# Substitutions in a minibinder against a bacterial cupin type-2 domain-containing protein

The starting design is a 94-residue helical minibinder that rests its first and fourth helices against a surface made largely of loops on a bacterial cupin type-2 domain-containing protein. All structures here are computed, as are the effects on binding, and none has been checked by experiment.

Target sequence: MKISANKLLQQIPGAITENWPMGERFARGLNHGSMSVELYAPQNEDPQKPHDQDELYFIIEGSSLLLIEDSEFECAPGDAFFVKAGQAHHFFKFSEDFKTWVVFWGPMGGEADLP

Starting binder: GKMSKRARKFLERFGSDLITGYAGQKKYAKEKGKSDEEFAEIVANVLKSEKSKEFVDALLEVLKNAKKDNLELLEDLQKAATALFKELLHAINQ

Here is the predicted structure of the unmutated complex.
């Protein structure tokens, strides 16, 4: 099964919500079990709150800063970022073309570390 | 003077996003039972608001500084647009 970032981008903006008054800046491309894959293309602000699942970002295009708790990272195409379930994080100072894959998986509260 | 290439690209995309955001809010208002006339009145009231003034001020600041790439001014304008559209959404939901 193939999902296309360009096709998903055509679905953005999505629904009007309180956090997304100009329409949601994400589109889901794939679901399988607990796992989902979305395209995320924030604009104006990144209003996201901590998620209940573990997540990975895979940067596609553009530039941004990413704050994960107290750690700040520069984002460039090809970078990957792991965010544990419940960690506060957001992108900021992102370029107008910034977009990333985000993959969510696993149980609510995240997976336990293996011994 | 002339805009930088980055400022021009930003303003073109930003303008398109405002248009699509407005169209989305108009559709949302219709789904909530607002007539076109009621929506126009809601928009007119929101345009008189403090958030509208803040948006205009942010836009003017970007235009005054358009020869340079100033990401902070662009972010301020983006935040002001979000706040203005939040006010419109809240007004529709009343």
């Amino acid at each position: 099964m193939k999902i296309s970032a360009n096709k998903l981008l055509q679905q953005i903006p999505g629904a009007i919500t309180e956090n997304w008054p100009m329409g949601e800046r994400f589109a889901r491309g794939l679901n399988h079990g607990s796992m989902s894959v979305e395209l995320y293309a924030p604009q104006n602000e990144d209003p996201q709150k901590p998620h209940d699942q573990d997540e990975l970002y895979f940067i596609i295009e553009g530039s941004s800063l990413l704050l994960i708790e107290d750690s700040e990272f520069e984002c460039a195409p090809g970078d990957a970022f792991f965010v544990k379930a419940g960690q506060a994080h957001h992108f900021f100072k992102f370029s107008e073309d910034f977009k990333t894959w985000v993959v969510f998986w696993g149980p609510m509260g995240g997976e336990a570390d293996l011994p | 003077g002339k805009m930088s290439k980055r400022a021009r690209k930003f303003l073109e995309r930003f303008g398109s996003d405002l248009i699509t955001g407005y169209a989305g809010q108009k559709k949302y208002a219709k789904e909530k039972g607002k007539s076109d006339e009621e929506f126009a009145e809601i928009v007119a009231n929101v345009l008189k608001s403090e958030k509208s003034k803040e948006f205009v001020d942010a836009l003017l600041e970007v235009l005054k500084n358009a020869k340079k790439d100033n990401l902070e001014l662009l972010e301020d304008l983006q935040k002001a647009a979000t706040a203005l559209f939040k006010e419109l959404l809240h007004a529709i939901n009343q």

On binder helix 4, T82, F85 and K86 gather around target P21, with F85 also reaching target M22. L89 lies against target I16, and H90 hydrogen-bonds to target E18. Earlier in that helix, Q78 meets target N44 and E75 hydrogen-bonds to the backbone of target K93.

On binder helix 1, R13 hydrogen-bonds to the backbone of target E96 while sitting near the like charge of target R25. D17 hydrogen-bonds to target Q43, Q25 does so to the backbone of target P21, and Y28 leans on target I16.

Each mutant is made from, and compared with, the best design so far. Residues belong to the binder unless labelled as the target's.

## F14->S and K86->N

With F14->S in helix 1 and K86->N in helix 4, the mutant ranks far lower than the start. F14 originally grazes target N44, and K86 lies against target P21. The mutant cannot be placed reliably on the target, so its contacts are unknown. Both substitutions remove nonpolar surface, but their effects cannot be separated, and neither is kept.

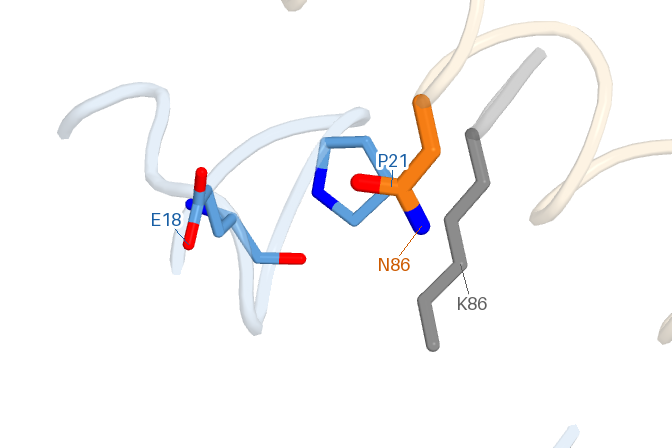
K86->N beside target E18 and P21, with the old side chain in gray, the new one in orange and target residues in blue. Throughout, dashed lines are the polar contacts of just the one model drawn; the text goes by what most predictions agree on, which may be fewer bonds.

## F14->L and L89->Y

The modelled interface improves when F14->L is paired with L89->Y. L14, like the phenylalanine before it, only brushes target N44. Near the end of helix 4, L89 reaches just target I16, whereas Y89 spreads across target I16, T17 and E18. Q25 also comes to rest on target I16. The broader cover of the aromatic ring is a plausible cause, although neither substitution is tested alone. Both are carried forward.

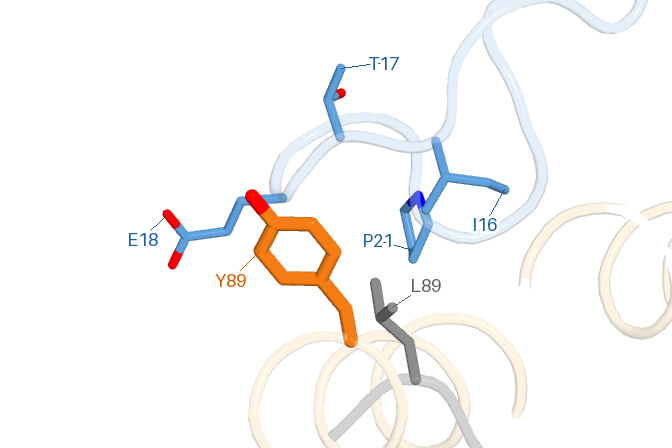
L89->Y with target I16, T17, E18 and P21.

## F85->D

Computed binding goes down sharply with F85->D, which is discarded. The phenylalanine on helix 4 sits against target P21 and M22, and the aspartate mutant has no dependable binding position. Proline and methionine offer nonpolar surface that suits an aromatic ring. A carboxylate there would probably have to shed water without finding a compensating partner.

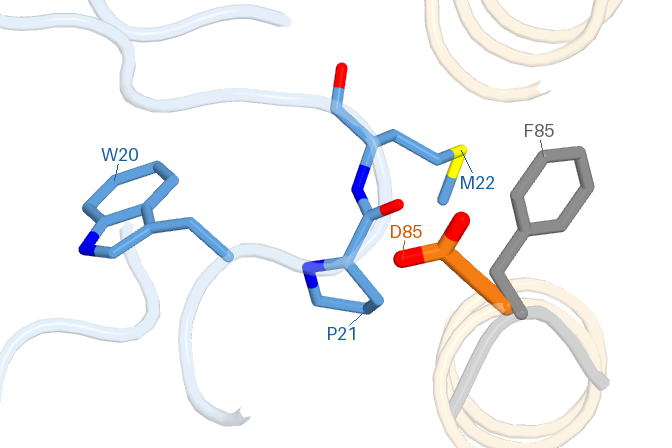
F85->D laid onto the earlier design's pose, near target W20, P21 and M22.

## Y89->K

The Y89->K mutant is far inferior by the score. Tyrosine covers target I16, T17 and E18, but with lysine the model settles on no trustworthy arrangement of the complex. A flexible, charged chain is likely a poor replacement for a flat ring along this loop. Y89 stays.

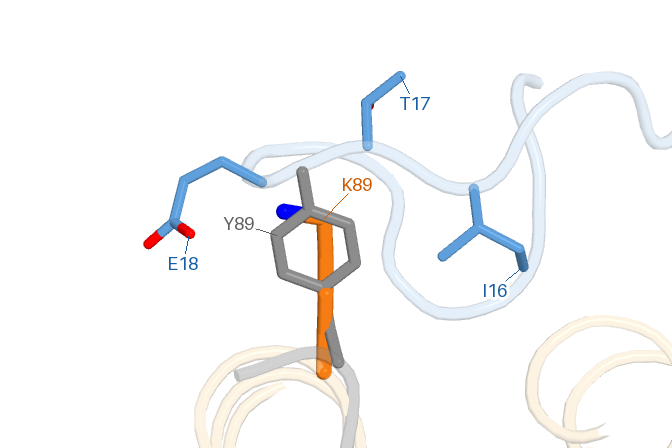
Y89->K with target I16, T17 and E18.

## Q78->G

Q78->G, in helix 4, ranks higher and joins the best design so far. Before the substitution, the glutamine lies against target E45, while the glycine only skims target N44. Nearby, L71 now meets target K93, K79 meets target E45, and E75 hydrogen-bonds to the backbone of target K93. Q25 loses its contact with target I16, and T82 loses a hydrogen bond to target E45.

Glycine usually costs a helix some stability. Here, removing the side chain may let neighbouring residues settle against the target well enough to outweigh that cost.

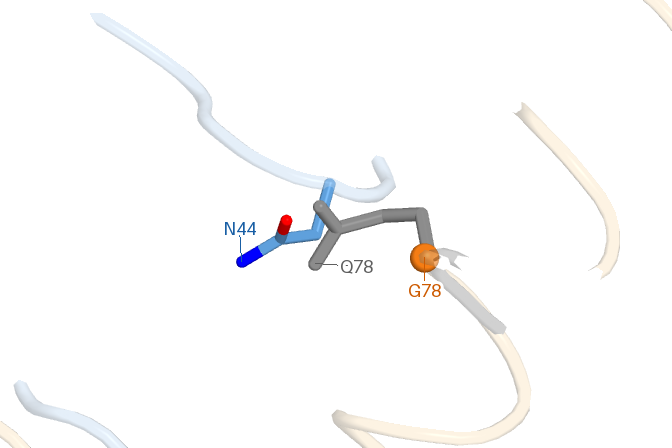
Q78->G near target N44, with the old binder laid onto the new pose.

## K9->N and Q25->W

Combining K9->N and Q25->W, both in helix 1, is predicted to impair binding severely. K9 has only a glancing contact with target E96, whereas Q25 hydrogen-bonds to the backbone of target P21. No reliable complex emerges for the mutant. A bulky indole in place of that amide could disrupt the fit, but a contribution from K9->N cannot be excluded. The pair is dropped.

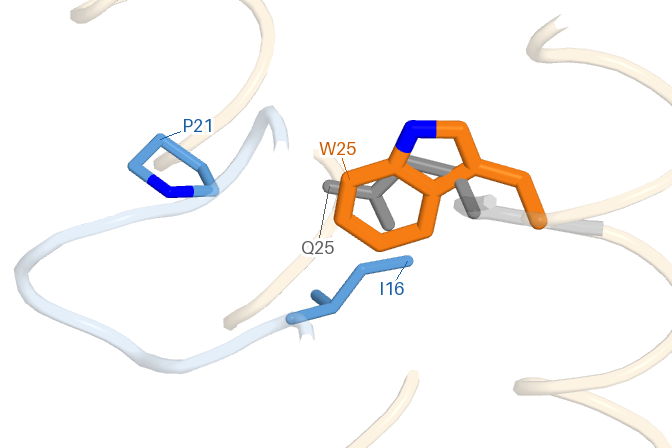
Q25->W with target I16 and P21.

## E72->D

Computed binding goes up with E72->D, and the substitution is retained. Both glutamate and aspartate at this helix 4 position form a salt bridge with target K93, and the mutant loses the hydrogen bond from E75 to that lysine's backbone. The contacts do not explain the gain, although a shorter side chain might hold the charge in place with less loss of flexibility.

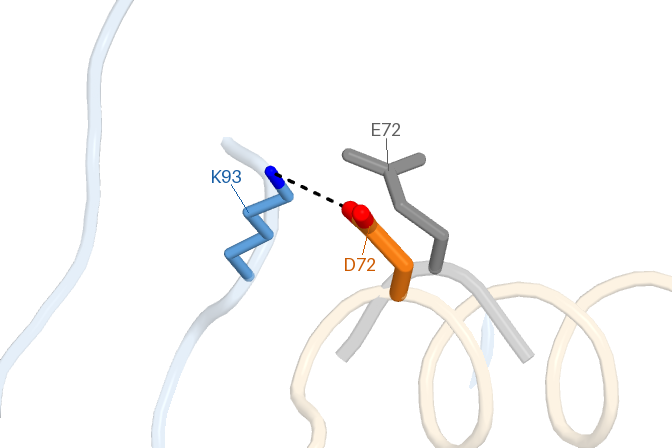
E72->D beside target K93.

## L14->S

The L14->S mutant ranks lower, so leucine remains. Either side chain makes only marginal contact with target N44. Elsewhere, R6 loses a hydrogen bond to the backbone of target K93, while K86 gains contact with target P21. The effect may be indirect: leucine favors a helix more than serine does and could help hold helix 1 in position.

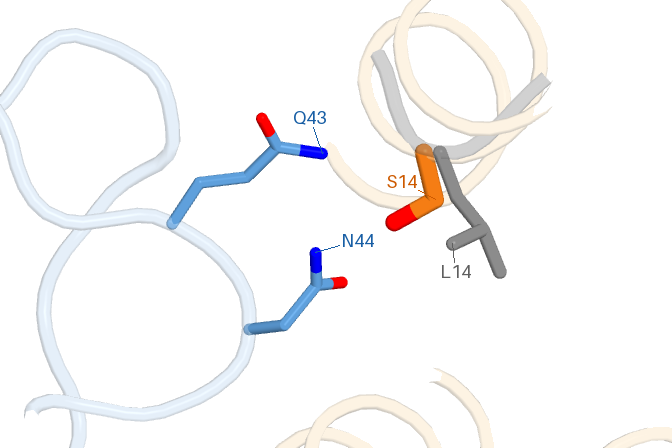
L14->S with target Q43 and N44.

## G78->L

With G78->L, the modelled interface deteriorates greatly. Where glycine hardly reaches target N44, leucine presses on target Q43 and N44, and K86 picks up target P21. However, the hydrogen bonds from R6 to the backbone of target K93 and from D17 to target N44 disappear, as does the contact of L71 with target K93. Glycine outranks both glutamine and leucine, which suggests that bulk here props the surfaces apart. G78 is kept.

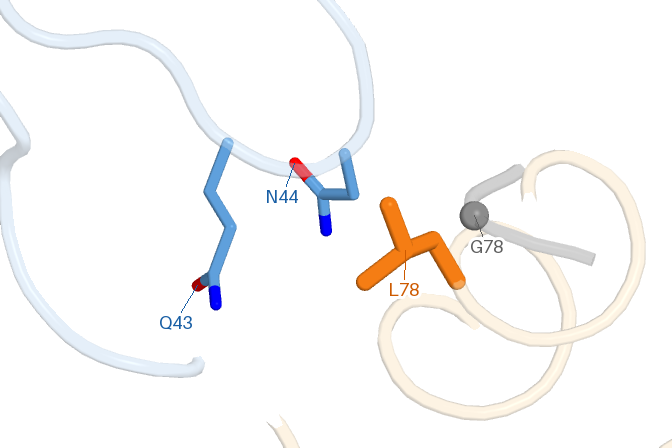
G78->L with target Q43 and N44.

## Y89->K with G78 and D72 present

Y89->K, now made in the design carrying G78 and D72, ranks far lower and is set aside. This time the complex can be interpreted. Lysine lies along target I16, T17 and E18, as tyrosine does, and adds a salt bridge with target E18. K86 gains contact with target P21, but R6 and D17 lose their hydrogen bonds to target K93 and N44, respectively. The new charge pair apparently cannot make up for the ring's broad, rigid surface.

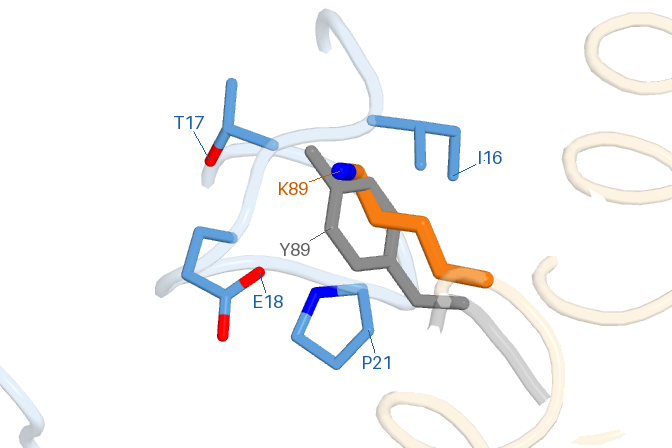
Y89->K with target I16, T17, E18 and P21.

## F10->S

Computed binding is essentially unchanged by F10->S. The phenylalanine on helix 1 just grazes target N44, and serine makes no lasting contact with the target, while K86 comes against target P21. The ring therefore seems to contribute little to the interface. The best design so far keeps F10.

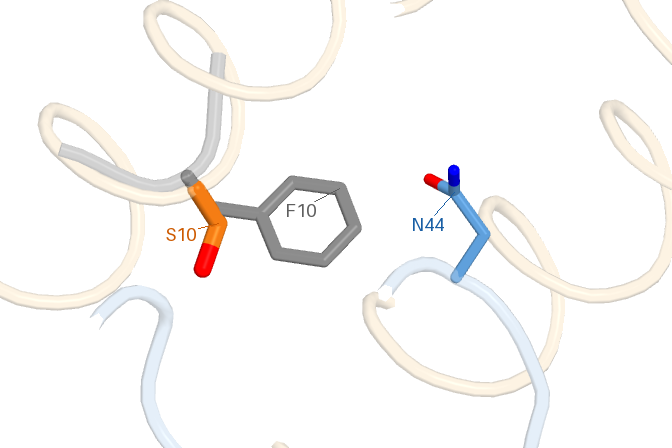
F10->S near target N44.

## L14->Y

L14->Y is predicted to impair binding greatly and is not adopted. Tyrosine, like leucine, scarcely meets target N44, yet contacts shift across the interface. T20 reaches target P13, K86 reaches target P21, and E75 hydrogen-bonds to the backbone of target K93. Meanwhile, R6 loses its bond to that backbone and D17 its bond to target N44. The larger, hydroxyl-bearing ring may alter how helix 1 sits.

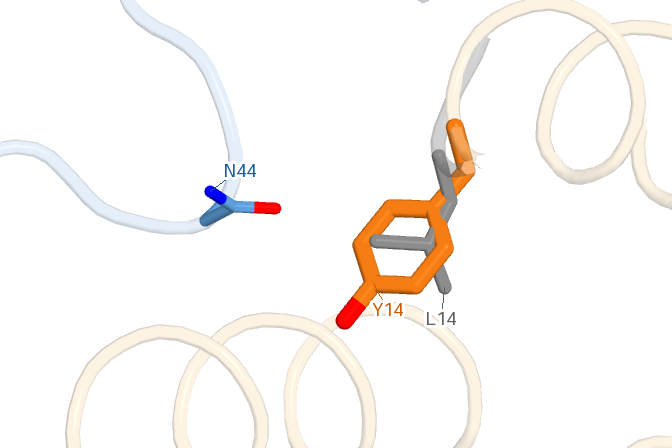
L14->Y near target N44.

## K86->F

The K86->F mutant is much inferior by the score. Lysine lightly touches target E18 and P21, whereas phenylalanine lies against target N19 and P21. Y89 gains a hydrogen bond to the backbone of target E18, but T82 leaves target P21, and H90 loses both its hydrogen bond and its packing with target E18. The ring seems to make its contacts at the expense of its neighbours on helix 4. K86 remains.

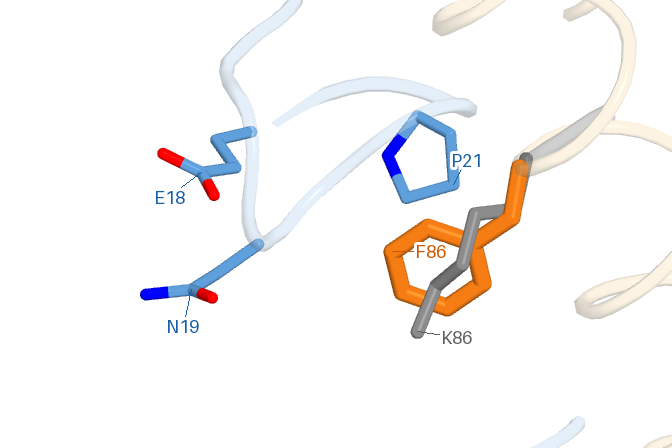
K86->F with target E18, N19 and P21.

## D17->Y

Computed binding drops steeply with D17->Y, so it is not carried forward. The aspartate on helix 1 hydrogen-bonds to target N44. Tyrosine instead spreads over target M22, Q43 and N44, while F10 closes on target N44 and T82 both touches and hydrogen-bonds to target E45. The added contacts do not account for the result. Possibly the site suits a short polar group and accommodates a ring only with strain.

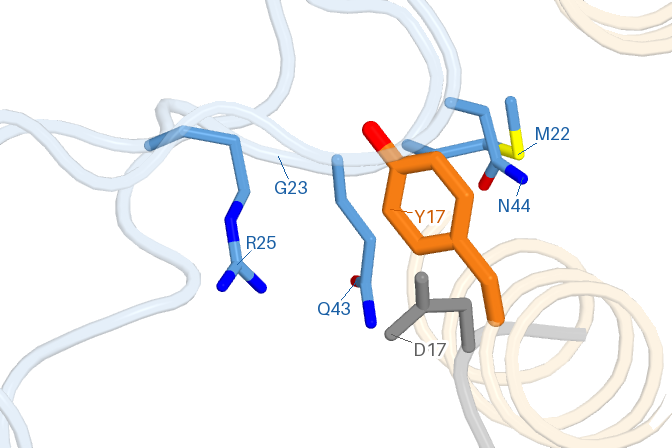
D17->Y with target M22, G23, R25, Q43 and N44.

## F85->T

F85->T ranks lower, and phenylalanine stays. Threonine still touches target P21 and M22, and K86 gains contact with target P21. The smaller side chain presumably covers this nonpolar patch less fully, and its branching is less suited to a helix. The penalty is milder than with aspartate, consistent with a site that prefers a large hydrophobic group and tolerates negative charge poorly.

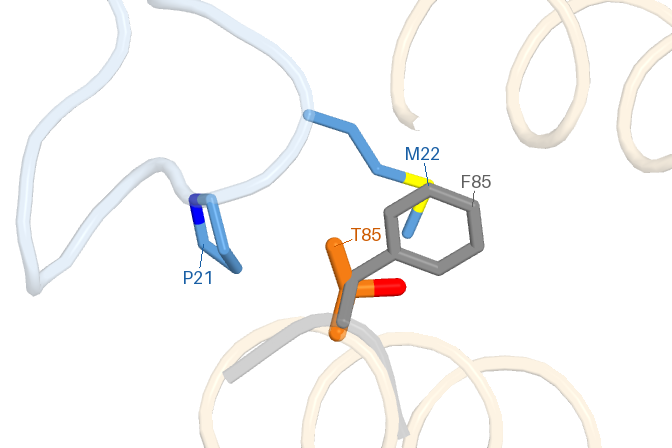
F85->T with target P21 and M22.

## K67->D and T82->P

The modelled interface deteriorates severely with K67->D and T82->P together. K67 lies in a loop with no persistent target contact, while T82 in helix 4 rests on target P21. The mutant's placement is too uncertain to assign contacts. Proline lacks the backbone hydrogen needed within a helix, making it the likelier cause, but the charge reversal is not tested separately. Neither is retained.

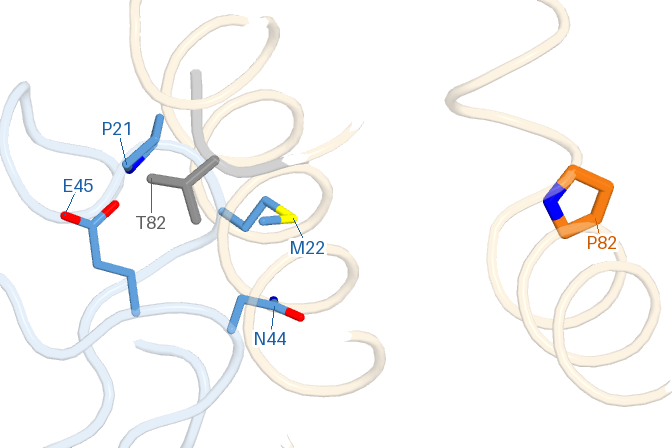
T82->P laid onto the earlier design's pose, near target P21, M22, N44 and E45.

## D17->A

D17->A is inferior by the score and is left out. Alanine touches target Q43 but cannot reproduce the aspartate's hydrogen bond to target N44, and T82 gains contact with target E45. Both a small and a large replacement rank lower, which supports the inference that this polar interaction matters more than packing at position 17.

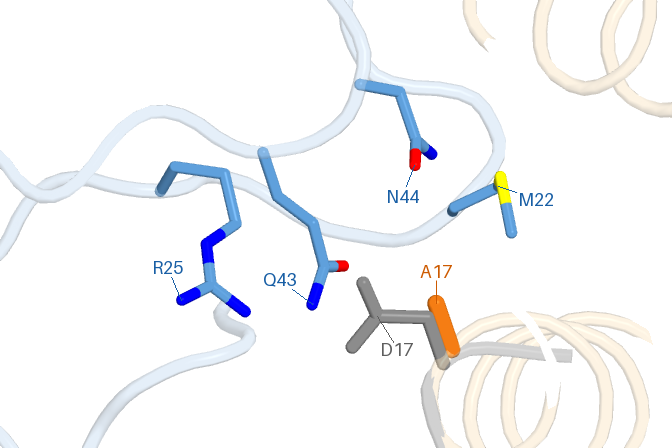
D17->A with target M22, R25, Q43 and N44.

## D72->F

With D72->F, computed binding goes down by a wide margin. The salt bridge with target K93 disappears, phenylalanine finds no stable partner on the target, and R6 loses its hydrogen bond to the backbone of target K93. Both acidic residues tried here pair with that lysine, so loss of the negative charge is a likely explanation. D72 is preserved.

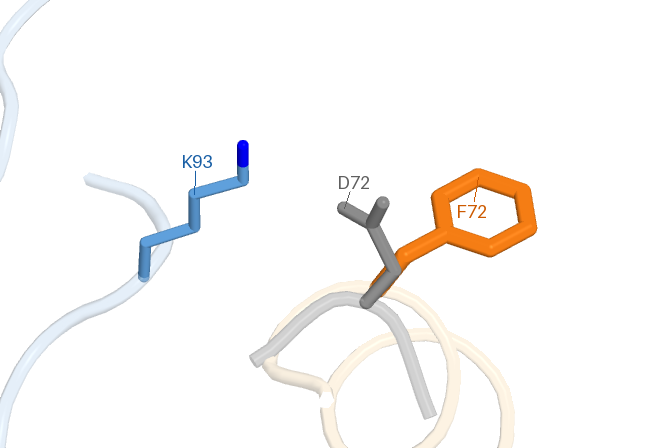
D72->F beside target K93.

## R6->K and E75->N

The mutant carrying R6->K in helix 1 and E75->N in helix 4 ranks lower. R6 hydrogen-bonds to the backbone of target K93 and lies against target S95, whereas K6 holds no consistent contact. E75 only skirts target N44, F92 and K93, while N75 rests on target K93 and bonds to its backbone. The asparagine may not compensate for losing arginine's reach, but the two effects are not isolated. Neither substitution is kept.

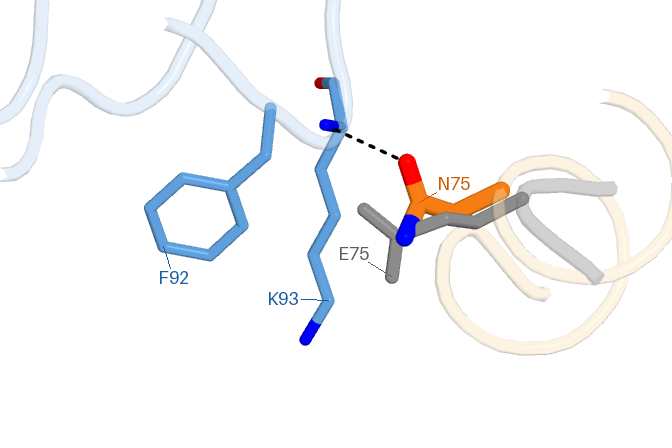
E75->N with target F92 and K93.

## The final design: F14->L, E72->D, Q78->G and L89->Y

The best design overall carries F14->L, E72->D, Q78->G and L89->Y. It ranks far higher than the start, and its interface is predicted with confidence.

Final binder: GKMSKRARKFLERLGSDLITGYAGQKKYAKEKGKSDEEFAEIVANVLKSEKSKEFVDALLEVLKNAKKDNLDLLEDLGKAATALFKELYHAINQ

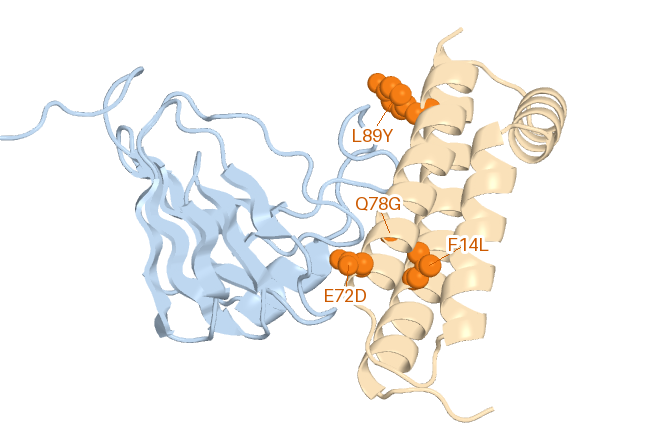
The whole final complex, with the target in pale blue, the binder in pale orange and the side chains that differ from the start as orange spheres.

## What this target wants from a binder

The predictions favor aromatic side chains on helix 4 along the target loop from I16 to M22: phenylalanine at binder position 85 against target P21 and M22, and tyrosine at 89 across target I16, T17 and E18. T82 and H90 flank them, meeting target P21 and E18. Earlier in that helix, the favored residues are glycine at 78, facing target N44, and an acid at 72, preferably aspartate, to pair with target K93.

On helix 1, the models favor aspartate at 17 for its hydrogen bond to target N44, and leucine over serine or tyrosine at 14. The bond from R6 to the backbone of target K93 is missing in several lower-ranking mutants and appears worth preserving, although R6 is never changed alone. Position 10 accepts serine with little predicted effect.

The predictions argue against aspartate or threonine at 85, lysine at 89, bulk at 78 and the aromatic rings tried at 17, 72 and 86. Proline within helix 4 and tryptophan at 25 are also suspect, though each appears only in a double mutant. Added contacts often accompany weaker computed binding on this surface, so a substitution is best judged by what it displaces as well as by what it touches.